Fitting a nanobody to a divalent cation tolerance protein

A surface rich in carboxylates is awkward to bind, because each charge stripped of its water needs a new partner. This site on a divalent cation tolerance protein posed that problem, with aspartates and glutamates spread among aromatic and small polar residues across strands and loops. The binder was a nanobody (VHH). All structures and binding effects here were computed rather than measured, and may be mistaken.

Target sequence: MTSDISPSAWLTVLTTTDAADKAEHLARGAVQARHAACAQINGPVTSVYRWKGEIETAQEWQILFKTSEGRYPELEAWLLGAHDYDTPEVIATPVVRGSAGYLAWMEQETAG

Starting nanobody: EVQLVESGGGVVQPGGSLRLSCAASGFISSNDYLSWVRQAPGKGPEWVSSIKWSDGRTLYADSVKGRFTISRDNSKNTLYLQMNSLRPEDTALYYCAKETRYGISLDYSSQGTLVTVSS

Here is the predicted structure of the unmutated complex.
């Protein structure tokens, strides 16, 4: 049972911001620095959440990064420093499968 | 892009009053909360009060309840903090900030306004 799941070499990393131009800044900067091979911006999205006693609805933008496990610490540090909030959403999901050519491309674009 | 400029700080004796202002240049969304935050020398930031821009709902830290009143004037794009019954522990640099569920927005440039409560 425990041997059936191996740590992934690749991650997708999600963060969220409240403006399209902020999303572009985060996406472009991370790719330029090779902290991620790719960044995809999705938005606007409707976010629903409880905050300060009320259910709030807001328009937000998501950025999905594709990166390596080895680059994740640099990506996280860059996002925490570049993000305009003091507690931003930064969460990672393992890539369990990918096509060989795409994964090779990701390796090349995150090689420093 | 929103710029926030604080004013109204000064030196006051214990038990005195001050009114702080925070003028905003730019759009403030109806869903936004604007907050007063203070930082005493050698300490981290401490949340003081928040107001929801659309409907005026207010929240206060326990340490200031009953003494401080937050308000806003939408027509002047200005946030206020009326501070009464001031105590020496209220001495701090006070600044205003946009607040979201991800915390305080860090893209604002602010010097803050100094409040000193001493005899």
């Amino acid at each position: 049972m425990t041997s059936d799941i191996s740590p992934s070499a690749w991650l997708t990393v999600l963060t969220t911001t409240d403006a399209a131009d902020k999303a572009e800044h985060l996406a472009r900067g991370a790719v330029q620095a090779r902290h991620a091979a790719c960044a995809q911006i999705n938005g606007p999205v409707t976010s629903v959440y409880r905050w300060k006693g009320e259910i709030e609805t807001a328009q937000e933008w998501q950025i999905l990064f594709k990166t390596s496990e080895g680059r994740y610490p640099e990506l996280e540090a860059w996002l925490l420093g570049a993000h305009d909030y003091d507690t931003p959403e930064v969460i990672a999901t393992p890539v369990v499968r990918g096509s060989a050519g795409y994964l090779a491309w990701m390796e090349q674009e995150t090689a420093g | 892009e929103v710029q926030l400029v604080e004013s109204g700080g000064g030196v006051v004796q214990p038990g005195g009053s001050l009114r702080l202002s925070c003028a905003a240049s730019g759009f403030i969304s109806s869903n936004d909360y604007l907050s007063w935050v203070r930082q005493a020398p050698g300490k981290g930031p401490e949340w003081v009060s928040s107001i929801k821009w659309s409907d005026g709902r207010t929240l206060y830290a326990d340490s200031v309840k009953g003494r401080f009143t937050i308000s806003r004037d939408n027509s002047k794009n200005t946030l206020y903090l009326q501070m009464n019954s001031l105590r020496p522990e209220d001495t701090a640099l006070y600044y205003c900030a946009k607040e979201t569920r991800y915390g305080i927005s860090l893209d604002y440039s602010s010097q803050g306004t100094l409040v000193t409560v001493s005899s």

Residues are numbered sequentially along each chain, not by an antibody scheme. Each step was made on the best design so far, initially the starting nanobody, which had no reliably predicted position on the target.

The first step, T100V, exchanged a hydroxyl for a methyl at binder Thr100, whose contacts were unknown. Owing to this substitution, the predicted complex weakened. The variant could not be placed reliably either, leaving no structural explanation, and it was dropped.

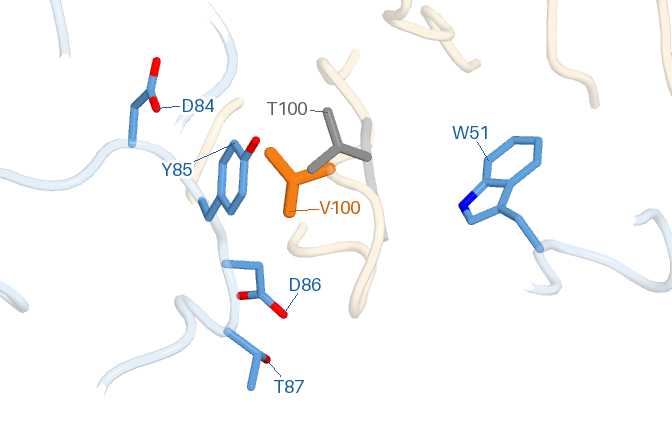
T100V near target Trp51 and Tyr85, with the old side chain in gray, the new one in orange and target residues in blue. Here and below, any dashes link polar atoms that lie close in one sampled model; only those that persist from model to model count as bonds in the text.

D55S removed the charge of binder Asp55, which likewise had no known partners. In the predictions, it seemed inconsequential for binding. Ser55 made no lasting contact with the target, which may explain the indifference, and Asp55 stayed.

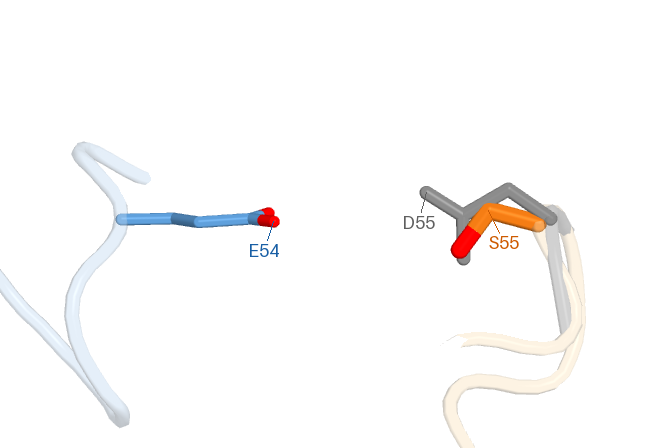
D55S with target Glu54.

E99D+Y102K shortened binder Glu99 and replaced the ring of Tyr102 with a flexible cation, both at positions with undefined contacts. In terms of predicted binding, the pair was a setback from the starting design and was discarded. The binder's placement remained uncertain, and neither substitution could be blamed individually.

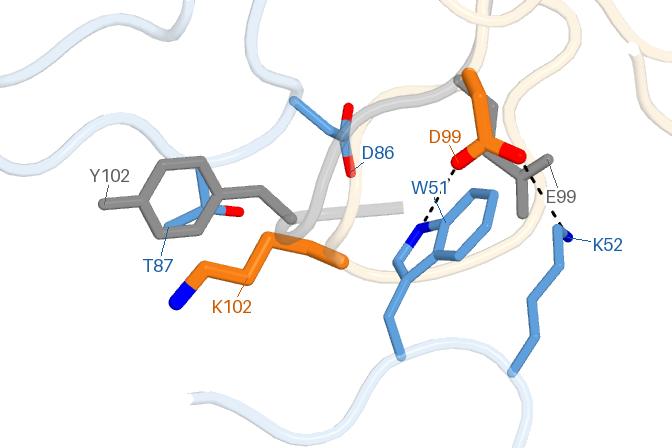
E99D+Y102K near target Trp51, Lys52, Asp86 and Thr87, with the old binder laid onto the new pose.

D107H put an imidazole in place of the carboxylate of binder Asp107, whose surroundings were also unresolved. It was expected to leave affinity about intact. His107 rested against target Asp84, but that contact brought no evident advantage, and the substitution was not kept.

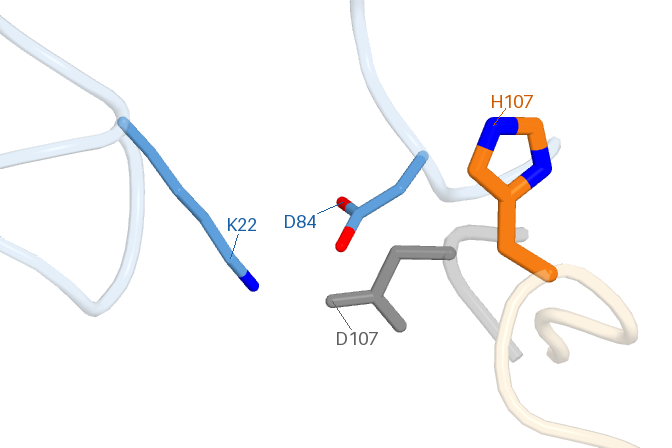
D107H with target Lys22 and Asp84.

Y102R changed binder Tyr102 alone, its partners still unknown. With this substitution the modelled complex weakened, so it was set aside. No dependable arrangement emerged, and the result suggested that an acidic target does not reward positive charge at just any position.

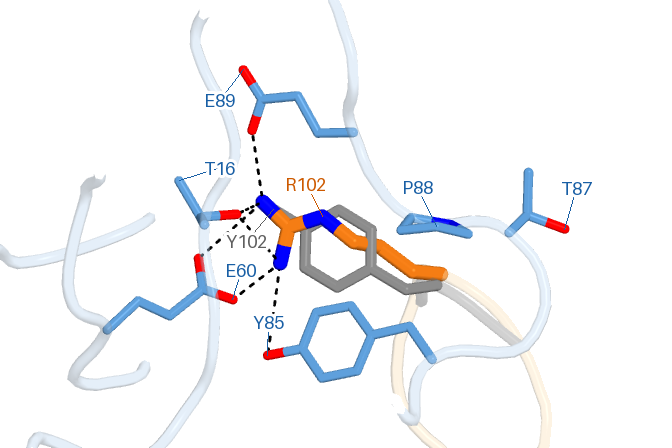
Y102R among target Thr16, Glu60, Tyr85, Pro88 and Glu89.

Y102F removed only the hydroxyl from the same unplaced tyrosine. It seemed favorable to predicted binding, and the variant became the best design so far. The binder now took a defined position, with Phe102 nestled against target Thr16, Thr17, Glu60, Tyr85 and Pro88, and its backbone hydrogen-bonded to that of target Thr87. This niche probably suited an aromatic ring but lacked the room or the bonding partner for a hydroxyl at its tip.

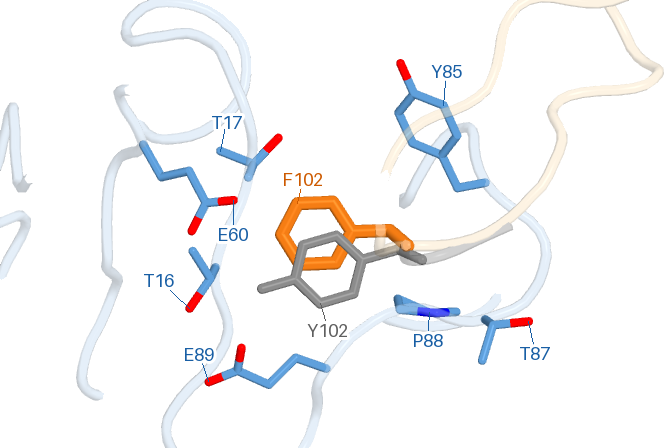
Y102F among target Thr16, Thr17, Glu60, Tyr85 and Pro88.

S50Q lengthened binder Ser50, which had only grazed target Lys52. For computed binding, this was a large step backward, and Ser50 was retained. The complex lost its defined arrangement, perhaps because glutamine did not fit the space. A residue with little target contact can still be tightly confined.

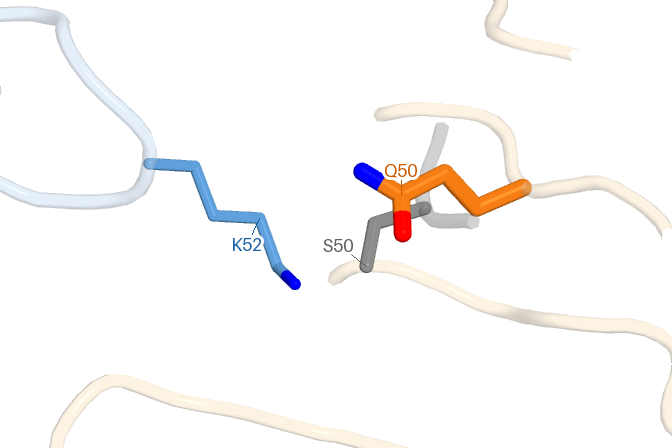
S50Q with target Lys52.

R101F+F102Y restored the hydroxyl to the ring in the niche and replaced binder Arg101, which had lain against target Tyr49 and Glu60 and formed salt bridges with Glu60 and Glu89. The pair was expected to lower affinity greatly and was rejected. The binder could no longer be placed reliably. Tyrosine had already fared worse than phenylalanine, and losing the salt bridges plausibly added to the cost, though R101F was not tested alone.

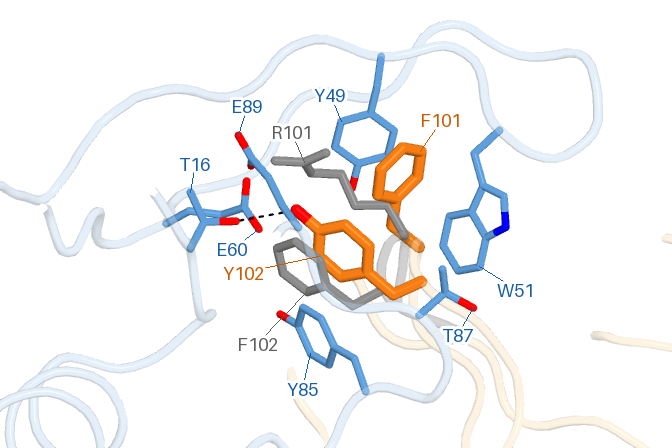
R101F+F102Y near target Tyr49, Glu60, Tyr85 and Glu89.

K98D reversed the charge of binder Lys98, which had brushed target Tyr85. Owing to the reversal, the predicted complex weakened, and Lys98 stayed. Asp98 still brushed Tyr85, but other contacts shifted. Binder Tyr33 moved from target Glu56 to Lys52, binder Trp47 left that lysine, binder Arg101 met target Trp51, and binder Asn31 gained a hydrogen bond to the backbone of target Thr57. These mixed changes did not clearly explain the loss.

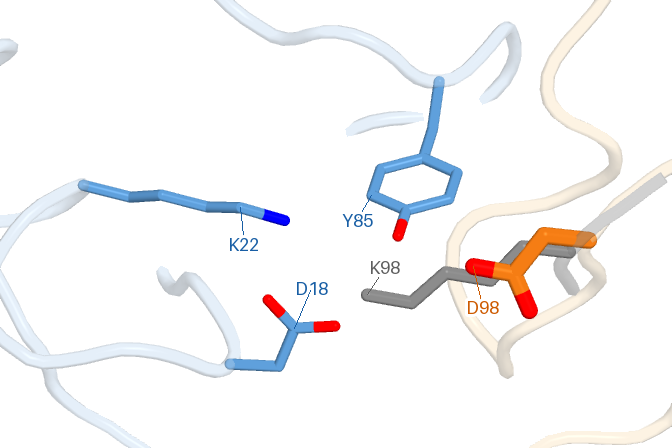
K98D with target Asp18, Lys22 and Tyr85.

G103H added a side chain at binder Gly103, which had skimmed target Tyr85, Asp86 and Thr87. In the model it seemed strongly unfavorable to binding, and it was dropped. No trustworthy placement remained. The loop may have passed too close to the target to admit a ring, or needed a bend that glycine adopts more easily.

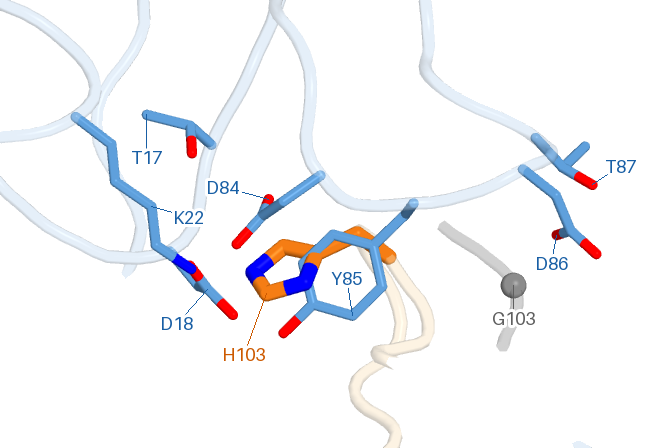
G103H near target Tyr85, Asp86 and Thr87, with the variant laid onto the earlier design's pose.

L34M+T100S changed binder Leu34, which had no persistent target contact, and Thr100, which leaned on target Tyr85. In terms of predicted binding, the pair was an improvement, and it joined Y102F in the best design so far. Met34 still made no regular contact, while Ser100 kept Tyr85 and gained a hydrogen bond from its backbone to target Trp51. Binder Leu59 replaced binder Arg57 against target Glu54, and binder Lys52 lost its salt bridge to target Glu56. Removing threonine's methyl may have let the loop settle, but Met34 could have contributed from within the fold, so the credit could not be assigned.

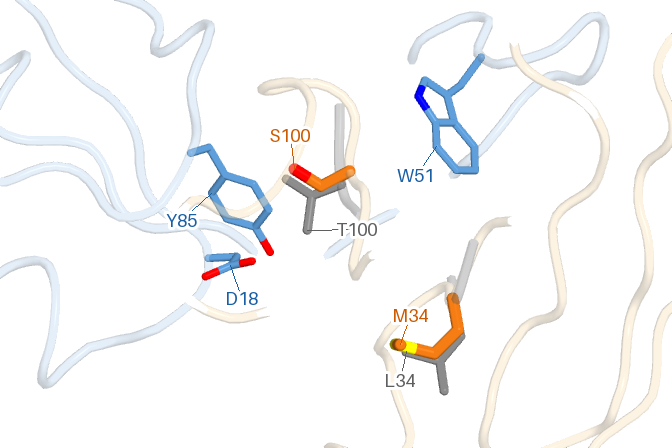
L34M+T100S with target Asp18, Trp51 and Tyr85.

F102N put a small amide in place of binder Phe102, whose niche now also included target Glu89. The substitution was expected to lower affinity sharply and was discarded. The binder's position became uncertain, probably because asparagine was too small and polar to stand in for the ring.

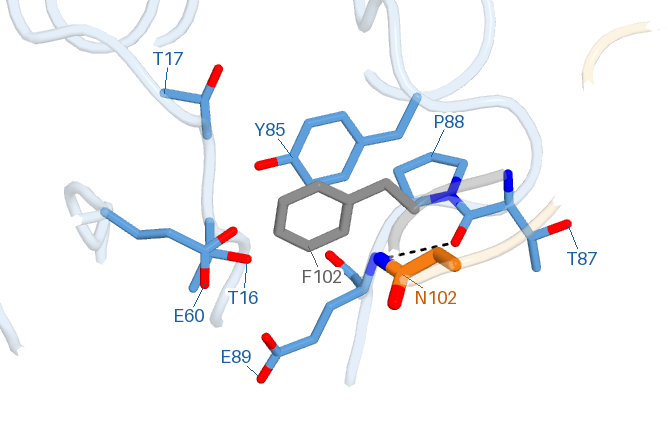
F102N among target Thr16, Thr17, Glu60, Tyr85 and Pro88.

L106Y enlarged binder Leu106, which lay along target Asp84, Tyr85 and Asp86 and shared a backbone hydrogen bond with Asp84. As a result, the computed complex weakened, and leucine was kept. Tyr106 made only a glancing contact with Asp86, and the backbone bond was gone. Binder Tyr33 also lost its packing against target Glu56. The ring likely pried the loop away, outweighing any relief as binder Lys98 moved from the similarly charged target Lys22.

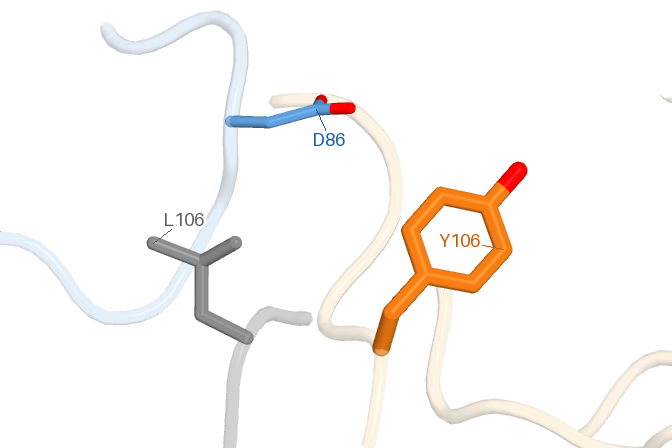
L106Y near target Asp86, with the old binder laid onto the new pose.

S50E+F102H altered binder Ser50, in light contact with target Trp51 and Lys52, and binder Phe102 in its niche. Together they seemed highly unfavorable to predicted binding, and neither was carried forward. The model gave no dependable complex. Glutamate may have crowded position 50, histidine may have been too small and polar for the niche, or both.

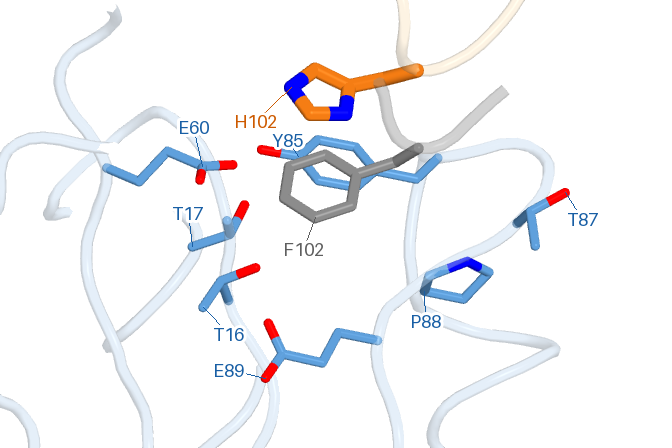
F102H among target Thr16, Thr17, Glu60, Tyr85 and Pro88.

S100F placed a bulky ring at binder Ser100, which touched target Tyr85 and bonded through its backbone to target Trp51. In modelled binding, it fell far behind the best design so far and was rejected. The binder lost its defined position. Since valine had also fared worse than threonine, this spot probably preferred a small, polar side chain.

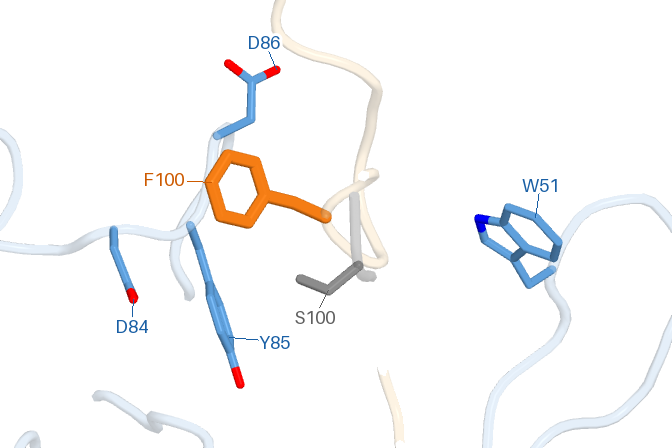
S100F with target Trp51, Asp84, Tyr85 and Asp86.

F102L exchanged the niche-filling ring of binder Phe102 for a branched hydrocarbon. It was expected to reduce affinity greatly, and Phe102 remained. Leu102 preserved the backbone bond to target Thr87 but rested only against target Tyr85. Hydrophobicity alone was apparently insufficient without the reach and flat shape of the ring.

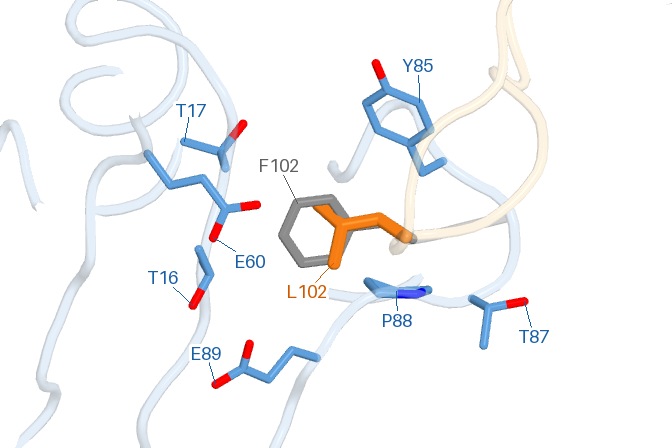
F102L among target Thr16, Thr17, Tyr85, Thr87 and Pro88.

S29G removed the side chain of binder Ser29, which had no consistent contact with the target. Owing to this substitution, the predicted complex strengthened, and the variant became the best design so far. Gly29 made no lasting contact either, so the contacts did not explain the gain. Glycine might have eased the conformation of its own loop.

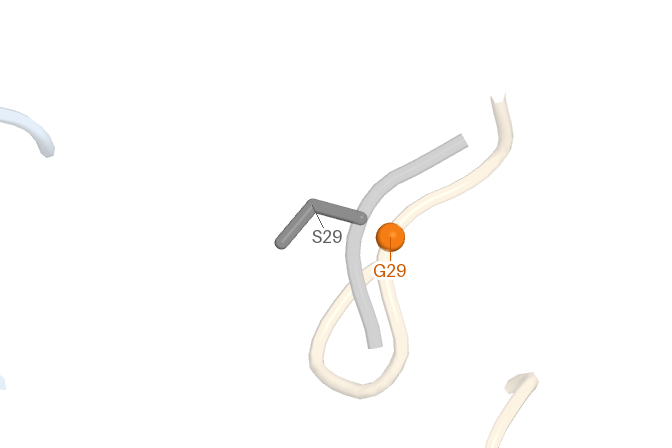
S29G, with no target residue close enough to be drawn.

Y33M+L59I changed binder Tyr33, which sat against target Trp51 and hydrogen-bonded to Glu56, and binder Leu59, which touched target Trp51, Lys52 and Glu54. The pair seemed unfavorable to computed binding and was dropped. Met33 kept the Trp51 contact but lost the hydrogen bond, while Ile59 lost Trp51, although binder Ser50 drew closer to that ring. Either loss could have accounted for the result.

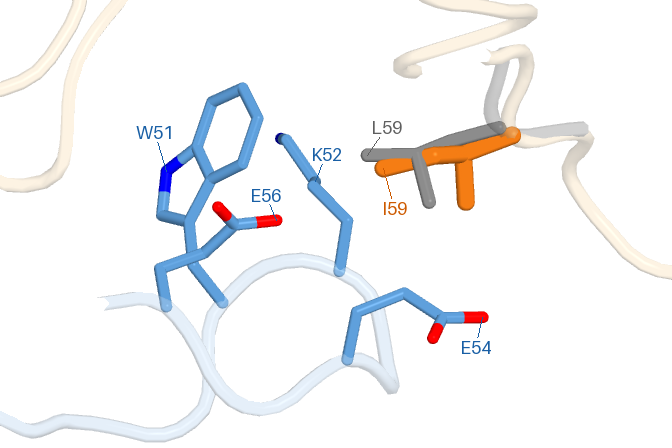
L59I with target Trp51, Lys52, Glu54 and Glu56.

The best design overall carried S29G+L34M+T100S+Y102F. Its predicted binding was far better than that of the start, though its modelled interface was only moderately certain.

Final nanobody: EVQLVESGGGVVQPGGSLRLSCAASGFIGSNDYMSWVRQAPGKGPEWVSSIKWSDGRTLYADSVKGRFTISRDNSKNTLYLQMNSLRPEDTALYYCAKESRFGISLDYSSQGTLVTVSS

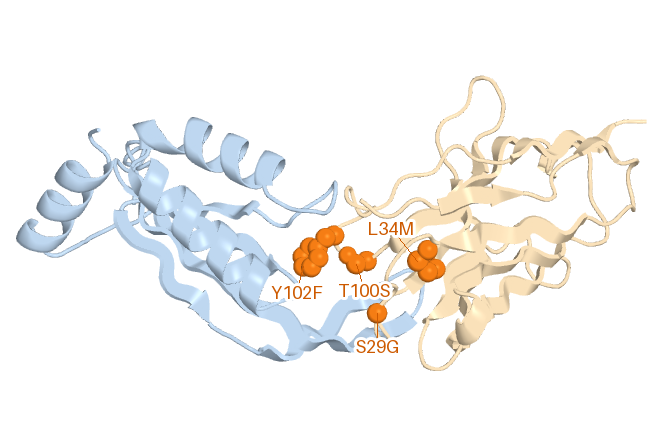
The whole final complex, with the target in pale blue, the binder in pale orange and the side chains that differ from the start as orange spheres.

For this target, the predictions favored above all a phenylalanine at binder position 102, filling the niche lined by target Thr16, Thr17, Glu60, Tyr85, Pro88 and Glu89. Around it they favored a small polar residue at 100, an arginine at 101 pairing with target Glu60 and Glu89, glycine at 103 and leucine at 106. The backbones of binder Ile104 and Leu106 bonded to those of target Asp86 and Asp84, so the shape of this loop probably mattered alongside its side chains.

A second modelled patch surrounded target Trp51 and Lys52, contacted by binder Tyr33, Trp47, Leu59 and Glu99. There Glu99 formed a salt bridge with the lysine, while binder Tyr33 and Arg57 gave target Glu56 polar partners. The predictions favored keeping Tyr33 and Leu59 together, and having glycine at 29, away from the interface. They disfavored larger side chains at binder positions 50, 100, 103 and 106, aspartate at 98, and every polar, charged or aliphatic alternative tried at 102.